The target is a STAS/SEC14 domain-containing protein from Aequorivita.

Target sequence: MIQLPLKLIELEFVKIEFYEHYMISTFIEGMILNNEDVYEIQQLAAGFYQDKPFGYISNRVNDYSRNLSPKSYNIQLPTMFAFAIVYKTDTSLRVANFEKFFIKAPFKTFQSLSEAKEWMRELSG

Starting minibinder sequence: SMTKEELLPAVFKTFNKATPVGARLHKLQRMKSGKKVDKELKASQAELDKLLAKLKALIDEGYA

The two are predicted to dock like this:
Amino acid sequence: MIQLPLKLIELEFVKIEFYEHYMISTFIEGMILNNEDVYEIQQLAAGFYQDKPFGYISNRVNDYSRNLSPKSYNIQLPTMFAFAIVYKTDTSLRVANFEKFFIKAPFKTFQSLSEAKEWMRELSG
Amino acid sequence: SMTKEELLPAVFKTFNKATPVGARLHKLQRMKSGKKVDKELKASQAELDKLLAKLKALIDEGYA
Repeated sequence: MIQLPLKLIELEFVKIEFYEHYMISTFIEGMILNNEDVYEIQQLAAGFYQDKPFGYISNRVNDYSRNLSPKSYNIQLPTMFAFAIVYKTDTSLRVANFEKFFIKAPFKTFQSLSEAKEWMRELSG
Repeated sequence: SMTKEELLPAVFKTFNKATPVGARLHKLQRMKSGKKVDKELKASQAELDKLLAKLKALIDEGYA
């Protein structure tokens, strides 16, 4: 069964797909993600899900860099029930293993978007 | 030793340095082999390994 997002938002730096119980973000190649970008995505998630729990999937098909501070760590939405990373490269995986340190919610990495989506469906079922 | 609150800025600083090195390494790995490319690949790999080792040490100290 083909599943389409309930809402699609495309900003200059990110594509966001909203499903009933989880969202997927895909950053552009060469992006430098800062605290303000993280805050904007969090506000969009809060706007769509409001009080409903949701899972977050970071679909890392592109290489991008980060310029973050502990502030981004401390403002994670309490309604986010899981954080998944879909990695493409060994380097992305090595970096992702350290992001677990910053994430308060259950955290997993996957090689495919399908596996990440299945995990989100399992947690929301 | 340092508290978790004192360690977080250093963890983020090291993490922020590692991500662009990782992106450059991935780019180099996709290029055809040659003297200059191979030298830059070795240097970038060594730099990434050093940064990730520092990151691991900081995390281990905070959660030991």

Every structure and binding outcome here is a prediction from a modelled interface, not a measurement.

What does the binder mutation G62Y do to the interaction with the target? It is predicted to tighten it greatly. Glycine at this position in helix 2 has no side chain and makes no steady contact, while tyrosine rests against the target's F101. Covering that aromatic ring with another probably buries more nonpolar surface. The G62Y variant becomes the current lead.

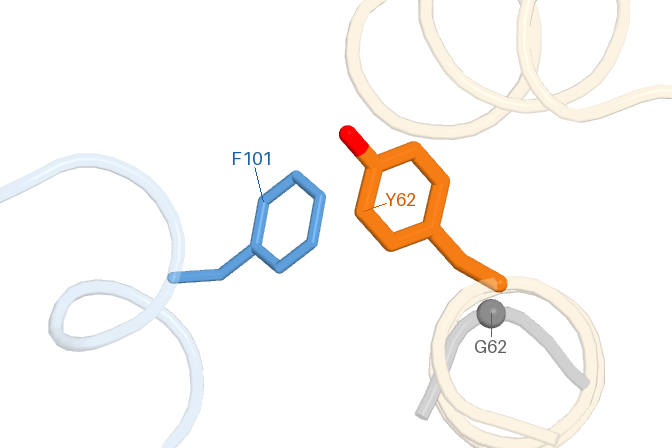
G62Y beside the target's F101, with the old side chain gray, the new one orange and target residues blue. Here and below, any dashes link polar atoms that lie close in one sampled model; the discussion ignores those that don't recur across predictions.

Is L52H better than the current lead, worse, or tied? Far worse, by prediction. Leucine in helix 2 lies against the target's R94 and F98, and with histidine the binder has no reliable placement. A polar ring is probably a poor substitute for leucine's hydrocarbon beside F98.

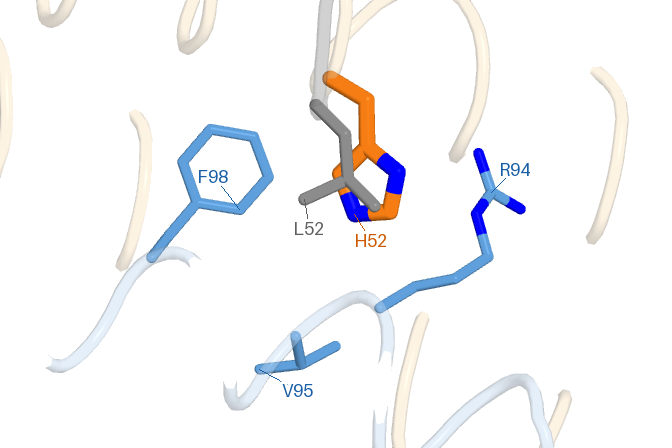
L52H laid onto the lead's pose, near target residues R94, V95 and F98.

Which way does binding move with F12Y and I59V together? Predicted binding stays about flat, so neither is kept. In helix 1, tyrosine retains phenylalanine's contacts with the target's L68, S69, P70 and F102. In helix 2, the shorter valine still reaches target F101 but loses F98. Elsewhere, binder H26 gains contacts with target V61, N62 and T89, while binder R30 loses a salt bridge to target E29. These changes may offset one another.

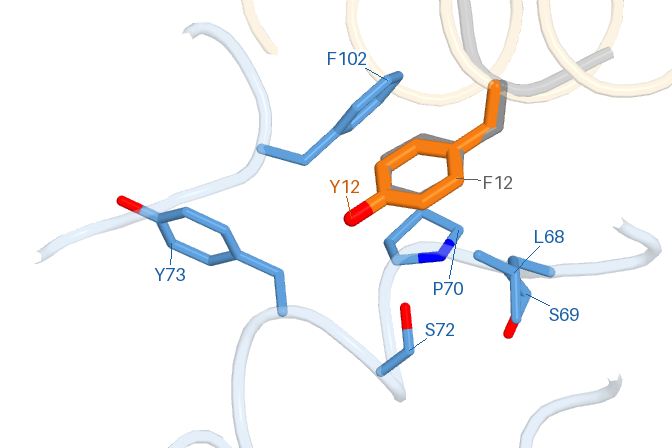
F12Y among target residues L68, S69, P70, Y73 and F102.

What does L55I do to the interaction? It loosens it sharply in the prediction. Both leucine and isoleucine touch the target's F98 from helix 2, so the contacts do not explain the loss. Isoleucine branches closer to the backbone, which may suit the helix or the local packing less well.

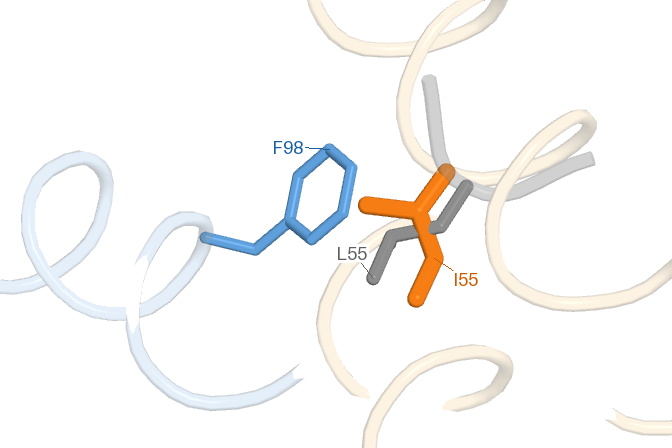
L55I next to the target's F98.

How does a variant with R30Q and L55K rank against the current lead? It is computed to be far worse. In the lead, R30 in helix 1 forms a salt bridge with target E29, and L55 meets target F98. The variant has no dependable bound structure. Losing a charge pair and putting a charge at a nonpolar contact could each hurt, and this trial cannot separate them.

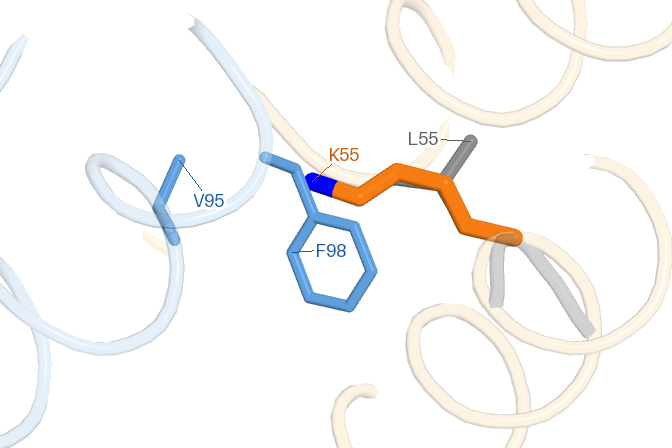
L55K superimposed on the lead's pose, with target residues V95 and F98.

Where does N16W send binding? Steeply downward, as modelled. This helix 1 asparagine touches the target's R66 and N67 and hydrogen bonds to the backbone of its L68. With tryptophan, the binder's position becomes uncertain. A bulky ring probably cannot reproduce the bond that a small amide makes so close to the target's loop.

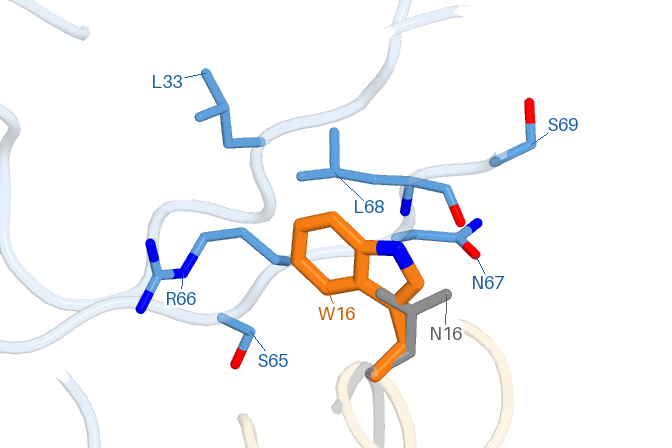
N16W laid onto the lead's pose, beside target residues S65 through S69.

Do V11I and F12Y together tighten or loosen the interaction? They are predicted to loosen it. In helix 1, isoleucine keeps valine's contacts with target F101 and F102, while the ring at position 12 trades target L68 for Y73. Binder L8 loses target P70 and binder N16 loses target R66, though binder F15 gains target F98 and binder R30 pairs with target D63. The helix may sit less well along the loop, but neither mutation can be blamed alone.

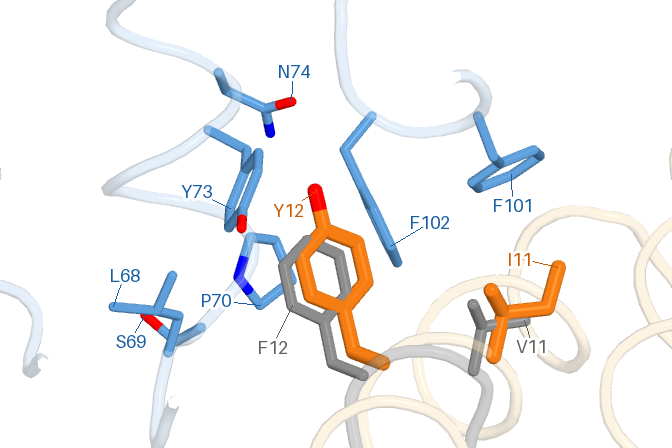
V11I and F12Y with target residues including L68, P70, Y73, F101 and F102.

Would you call T19Y with L52D better, worse or a tie? The prediction is far worse, with no trustworthy arrangement of the complex. The lead's T19, in helix 1, touches target S65 and R66 and hydrogen bonds to the R66 backbone. Tyrosine may be too large there, while aspartate puts a charge where binder L52 meets target R94 and F98. Either could be responsible.

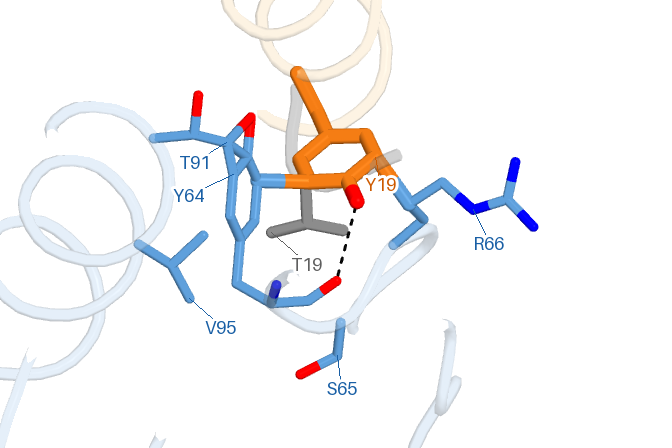
T19Y near target residues Y64, S65, R66, T91 and V95.

In which direction does A23K move binding? Far downward, by prediction. The small alanine in helix 1 fits against the target's D63 and Y64, and the lysine variant finds no convincing fit. Although lysine could in principle pair with D63, there may simply be too little room for it.

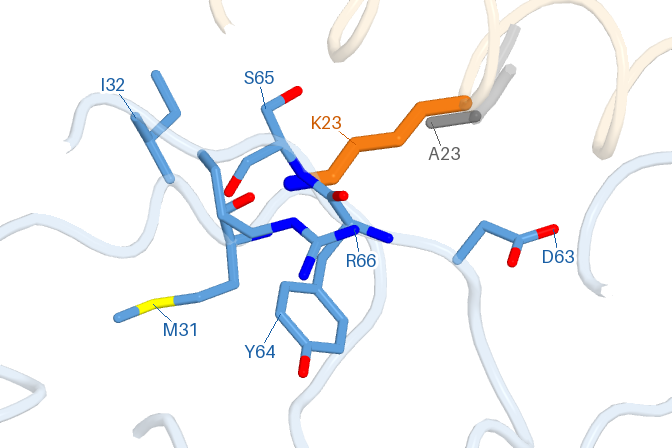
A23K overlaid on the lead's pose, with target residues including I32, D63 and Y64.

What happens to the interaction with D49W? It is expected to loosen greatly. Aspartate in helix 2 forms a salt bridge with the target's R94, and with tryptophan the bound structure is uncertain. The likely cost is the lost charge pair, perhaps compounded by the ring's bulk.

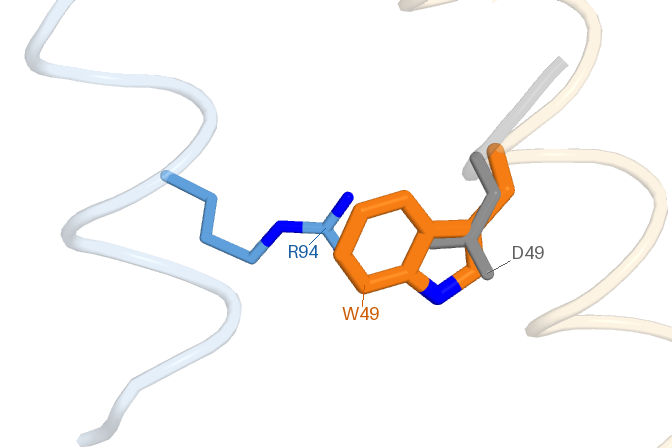
D49W laid onto the lead's pose, beside the target's R94.

Does the pair L8Y and R30H beat, trail or match the current lead? It trails far behind in the prediction. In helix 1, tyrosine keeps leucine's contacts with target P70 and F101, adds F102 and hydrogen bonds to N74. Histidine, however, loses arginine's salt bridge to target E29 and finds no steady partner. Binder N16 and T19 also lose packing against target N67 and R66, respectively. The losses may outweigh the gains, a reminder that a new hydrogen bond need not mean a better design.

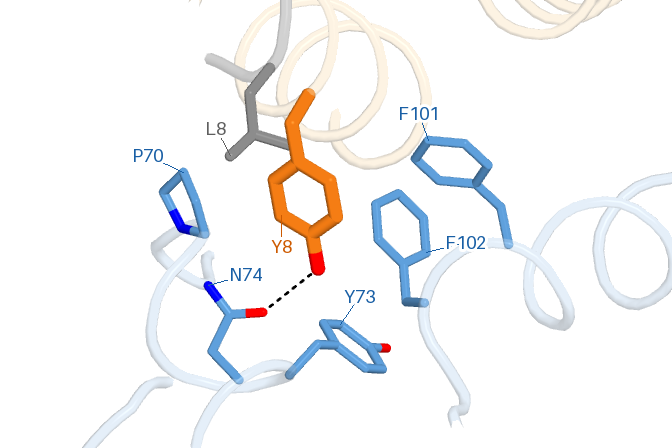
L8Y among target residues P70, Y73, N74, F101 and F102.

Does binding rise, fall or hold with K56E? Predicted binding falls a long way. This helix 2 lysine lies against the target's F98, and the glutamate variant cannot be placed with confidence. Lysine's long hydrocarbon stem and positive tip probably suit an aromatic ring better than a shorter, negative side chain does.

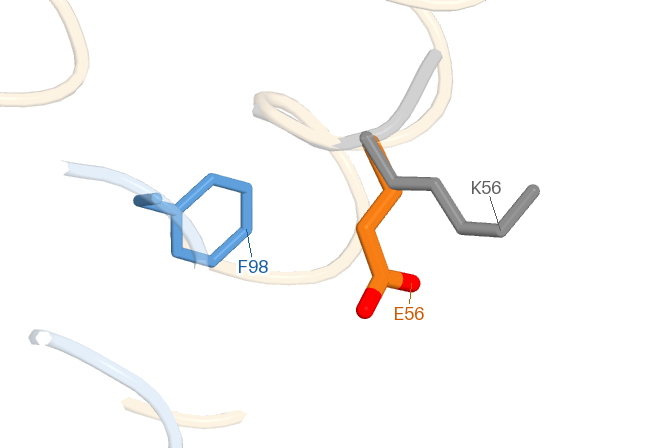
K56E next to the target's F98.

How does L52V affect the interaction? It loosens it severely, as computed, leaving no reliable bound arrangement. Valine is nonpolar, but may be too short to span the target's R94 and F98 as leucine does, and it is less suited to helices. Together with L52H, this suggests that both shape and nonpolar character matter here.

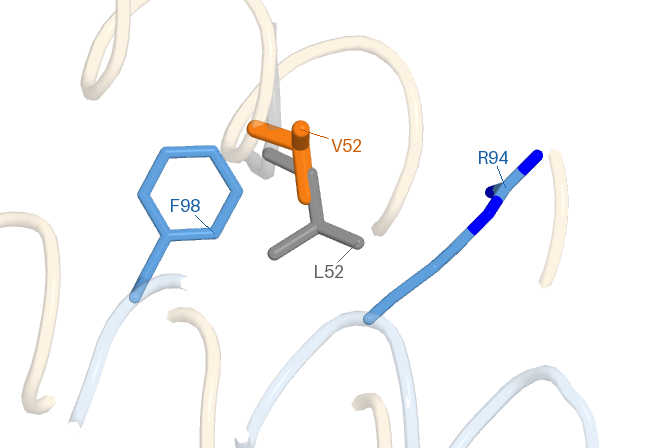
L52V beside target residues R94 and F98.

Is F12T combined with T19V better, worse or even? Worse, by prediction. Threonine at position 12 keeps target S69, P70 and F102 but loses L68. Valine at 19 lacks a hydroxyl, gives up the backbone bond to target R66, and touches target I32 instead of S65 and R66. Binder N16, P20 and A23 also shed loop contacts, although binder F15 gains target L68 and F98. A poorer fit along the loop is a plausible cause, but the two mutations are not tested separately.

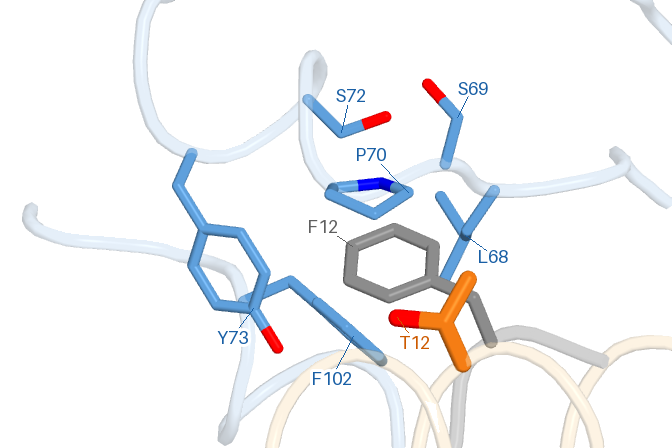
F12T with target residues L68, S69, P70, Y73 and F102.

Which way do F15D and I59F take binding? Sharply downward in the prediction, with no settled placement. The lead's F15, in helix 1, contacts target R66, V95, E99 and F102. Aspartate removes that ring and would bring a negative charge near E99. Phenylalanine at 59 might also crowd target F98 and F101, which isoleucine touches, so the blame remains uncertain.

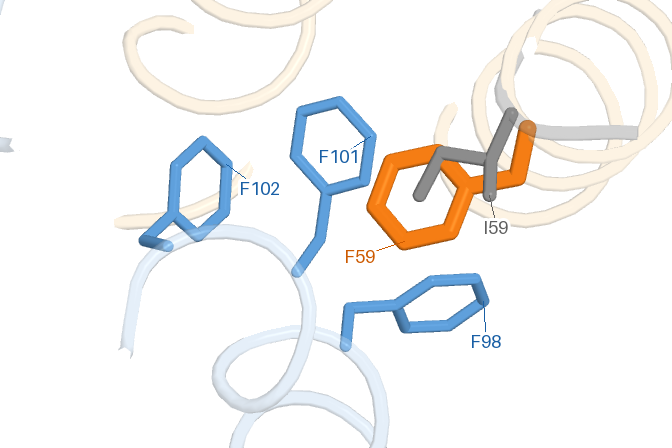
I59F superimposed on the lead's pose, with target residues F98, F101 and F102.

What do V11I and F15E do to the interaction? They are predicted to loosen it greatly. The variant's structure is too uncertain to show whether position 11 still meets target F101 and F102. As with aspartate, glutamate at 15 would replace aromatic packing with a charge near target E99. That is a reasonable suspect, though neither trial isolates it.

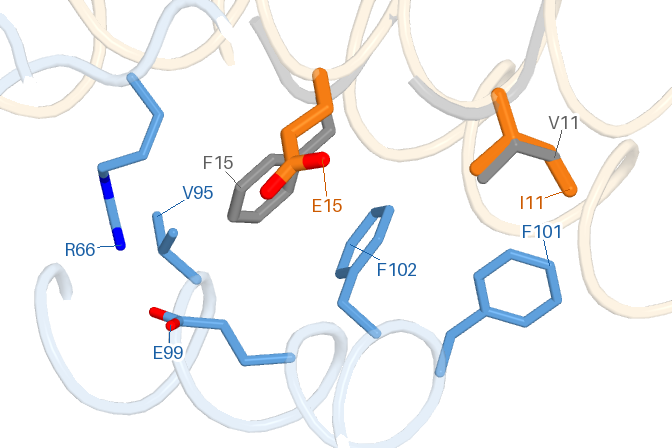
V11I and F15E laid onto the lead's pose, near target residues R66, V95, E99, F101 and F102.

How does V11I with H26N compare with the current lead? It is predicted to be better. Isoleucine keeps valine's contacts with target F101 and F102. Farther along helix 1, asparagine retains histidine's hydrogen bond to target D63, adds others to T89 and S92, and nestles against T89 and T91. The compact amide appears to suit this polar patch. Binder F15 also gains target F98, and binder R30 pairs with target D63. The credit belongs to the pair, and both mutations join G62Y in the current lead.

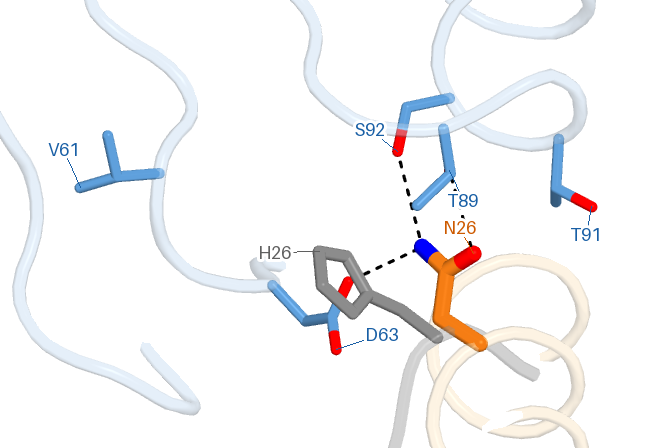
H26N among target residues V61, D63, T89, T91 and S92.

Where does binding go with F12T and D49E? Essentially nowhere, as modelled, and the lead is unchanged. Threonine loses phenylalanine's contacts with target L68 and S69 but holds P70, Y73 and F102. Glutamate preserves the salt bridge with target R94. In this combination, at least, binder position 12 does not seem to need a ring.

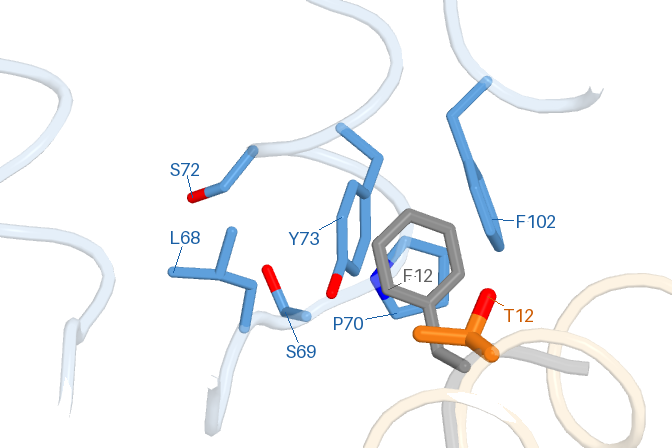
F12T beside target residues L68, S69, P70, S72, Y73 and F102.

What does F15Y do to the interaction? Nothing notable: the predicted interaction holds, and the lead keeps phenylalanine. Tyrosine preserves the contacts with target R66, V95, F98, E99 and F102 and adds a hydrogen bond to E99. That bond may only repay the cost of taking the hydroxyl out of water.

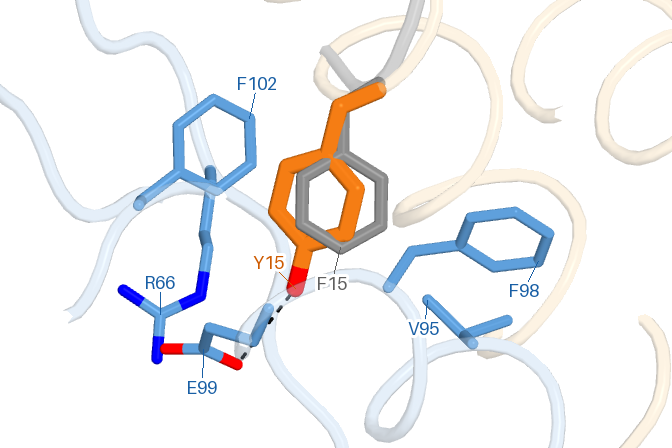
F15Y among target residues R66, V95, F98, E99 and F102.

The best design of the series carries V11I, H26N and G62Y. It has a confidently modelled interface and is predicted to bind far better than the starting design.

Final sequence: SMTKEELLPAIFKTFNKATPVGARLNKLQRMKSGKKVDKELKASQAELDKLLAKLKALIDEYYA

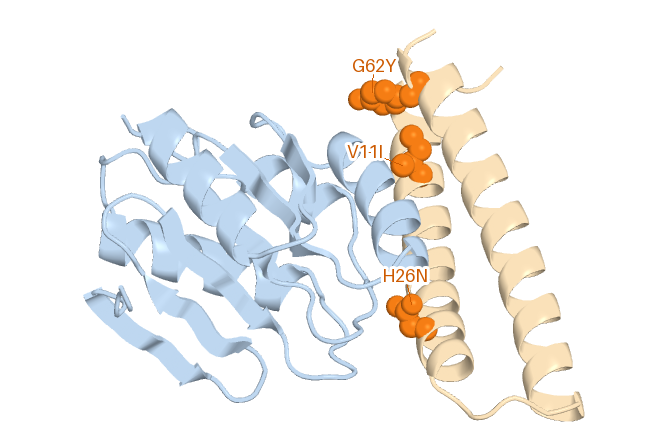
The whole final complex, with the target pale blue, the binder pale orange and the side chains that differ from the start as orange spheres.

So what does this target want from a binder? The predictions favor nonpolar cover for its F98, F101 and F102. On the binder's helix 2, that means leucines at 52 and 55, lysine at 56, an aliphatic residue at 59, and tyrosine at 62 beside Y63. Of these, Y62 is the improvement demonstrated by a single mutation. On helix 1, they favor leucine at 8, isoleucine or valine at 11, and phenylalanine or tyrosine at 15. Position 12 is more ambiguous, since tyrosine and threonine each appear in both a tie and a loss.

Around that patch, the predictions favor compact polar side chains on the binder: N16 and T19 to bond with the backbone of the target's loop, and N26, tested alongside I11, to reach the target's D63, T89 and S92. They also favor a small residue at binder position 23 and an acidic one at 49, facing target R94. Arginine at binder position 30 supplies a salt bridge, though its value is never tested alone.

The changes to avoid, by these predictions, are bulky side chains at binder positions 16, 23 and 49, polar replacements at 52, and negative charge at 56 and probably at 15. Even conservative swaps deserve caution beside the target's F98, where L52V and L55I each bring a large predicted loss.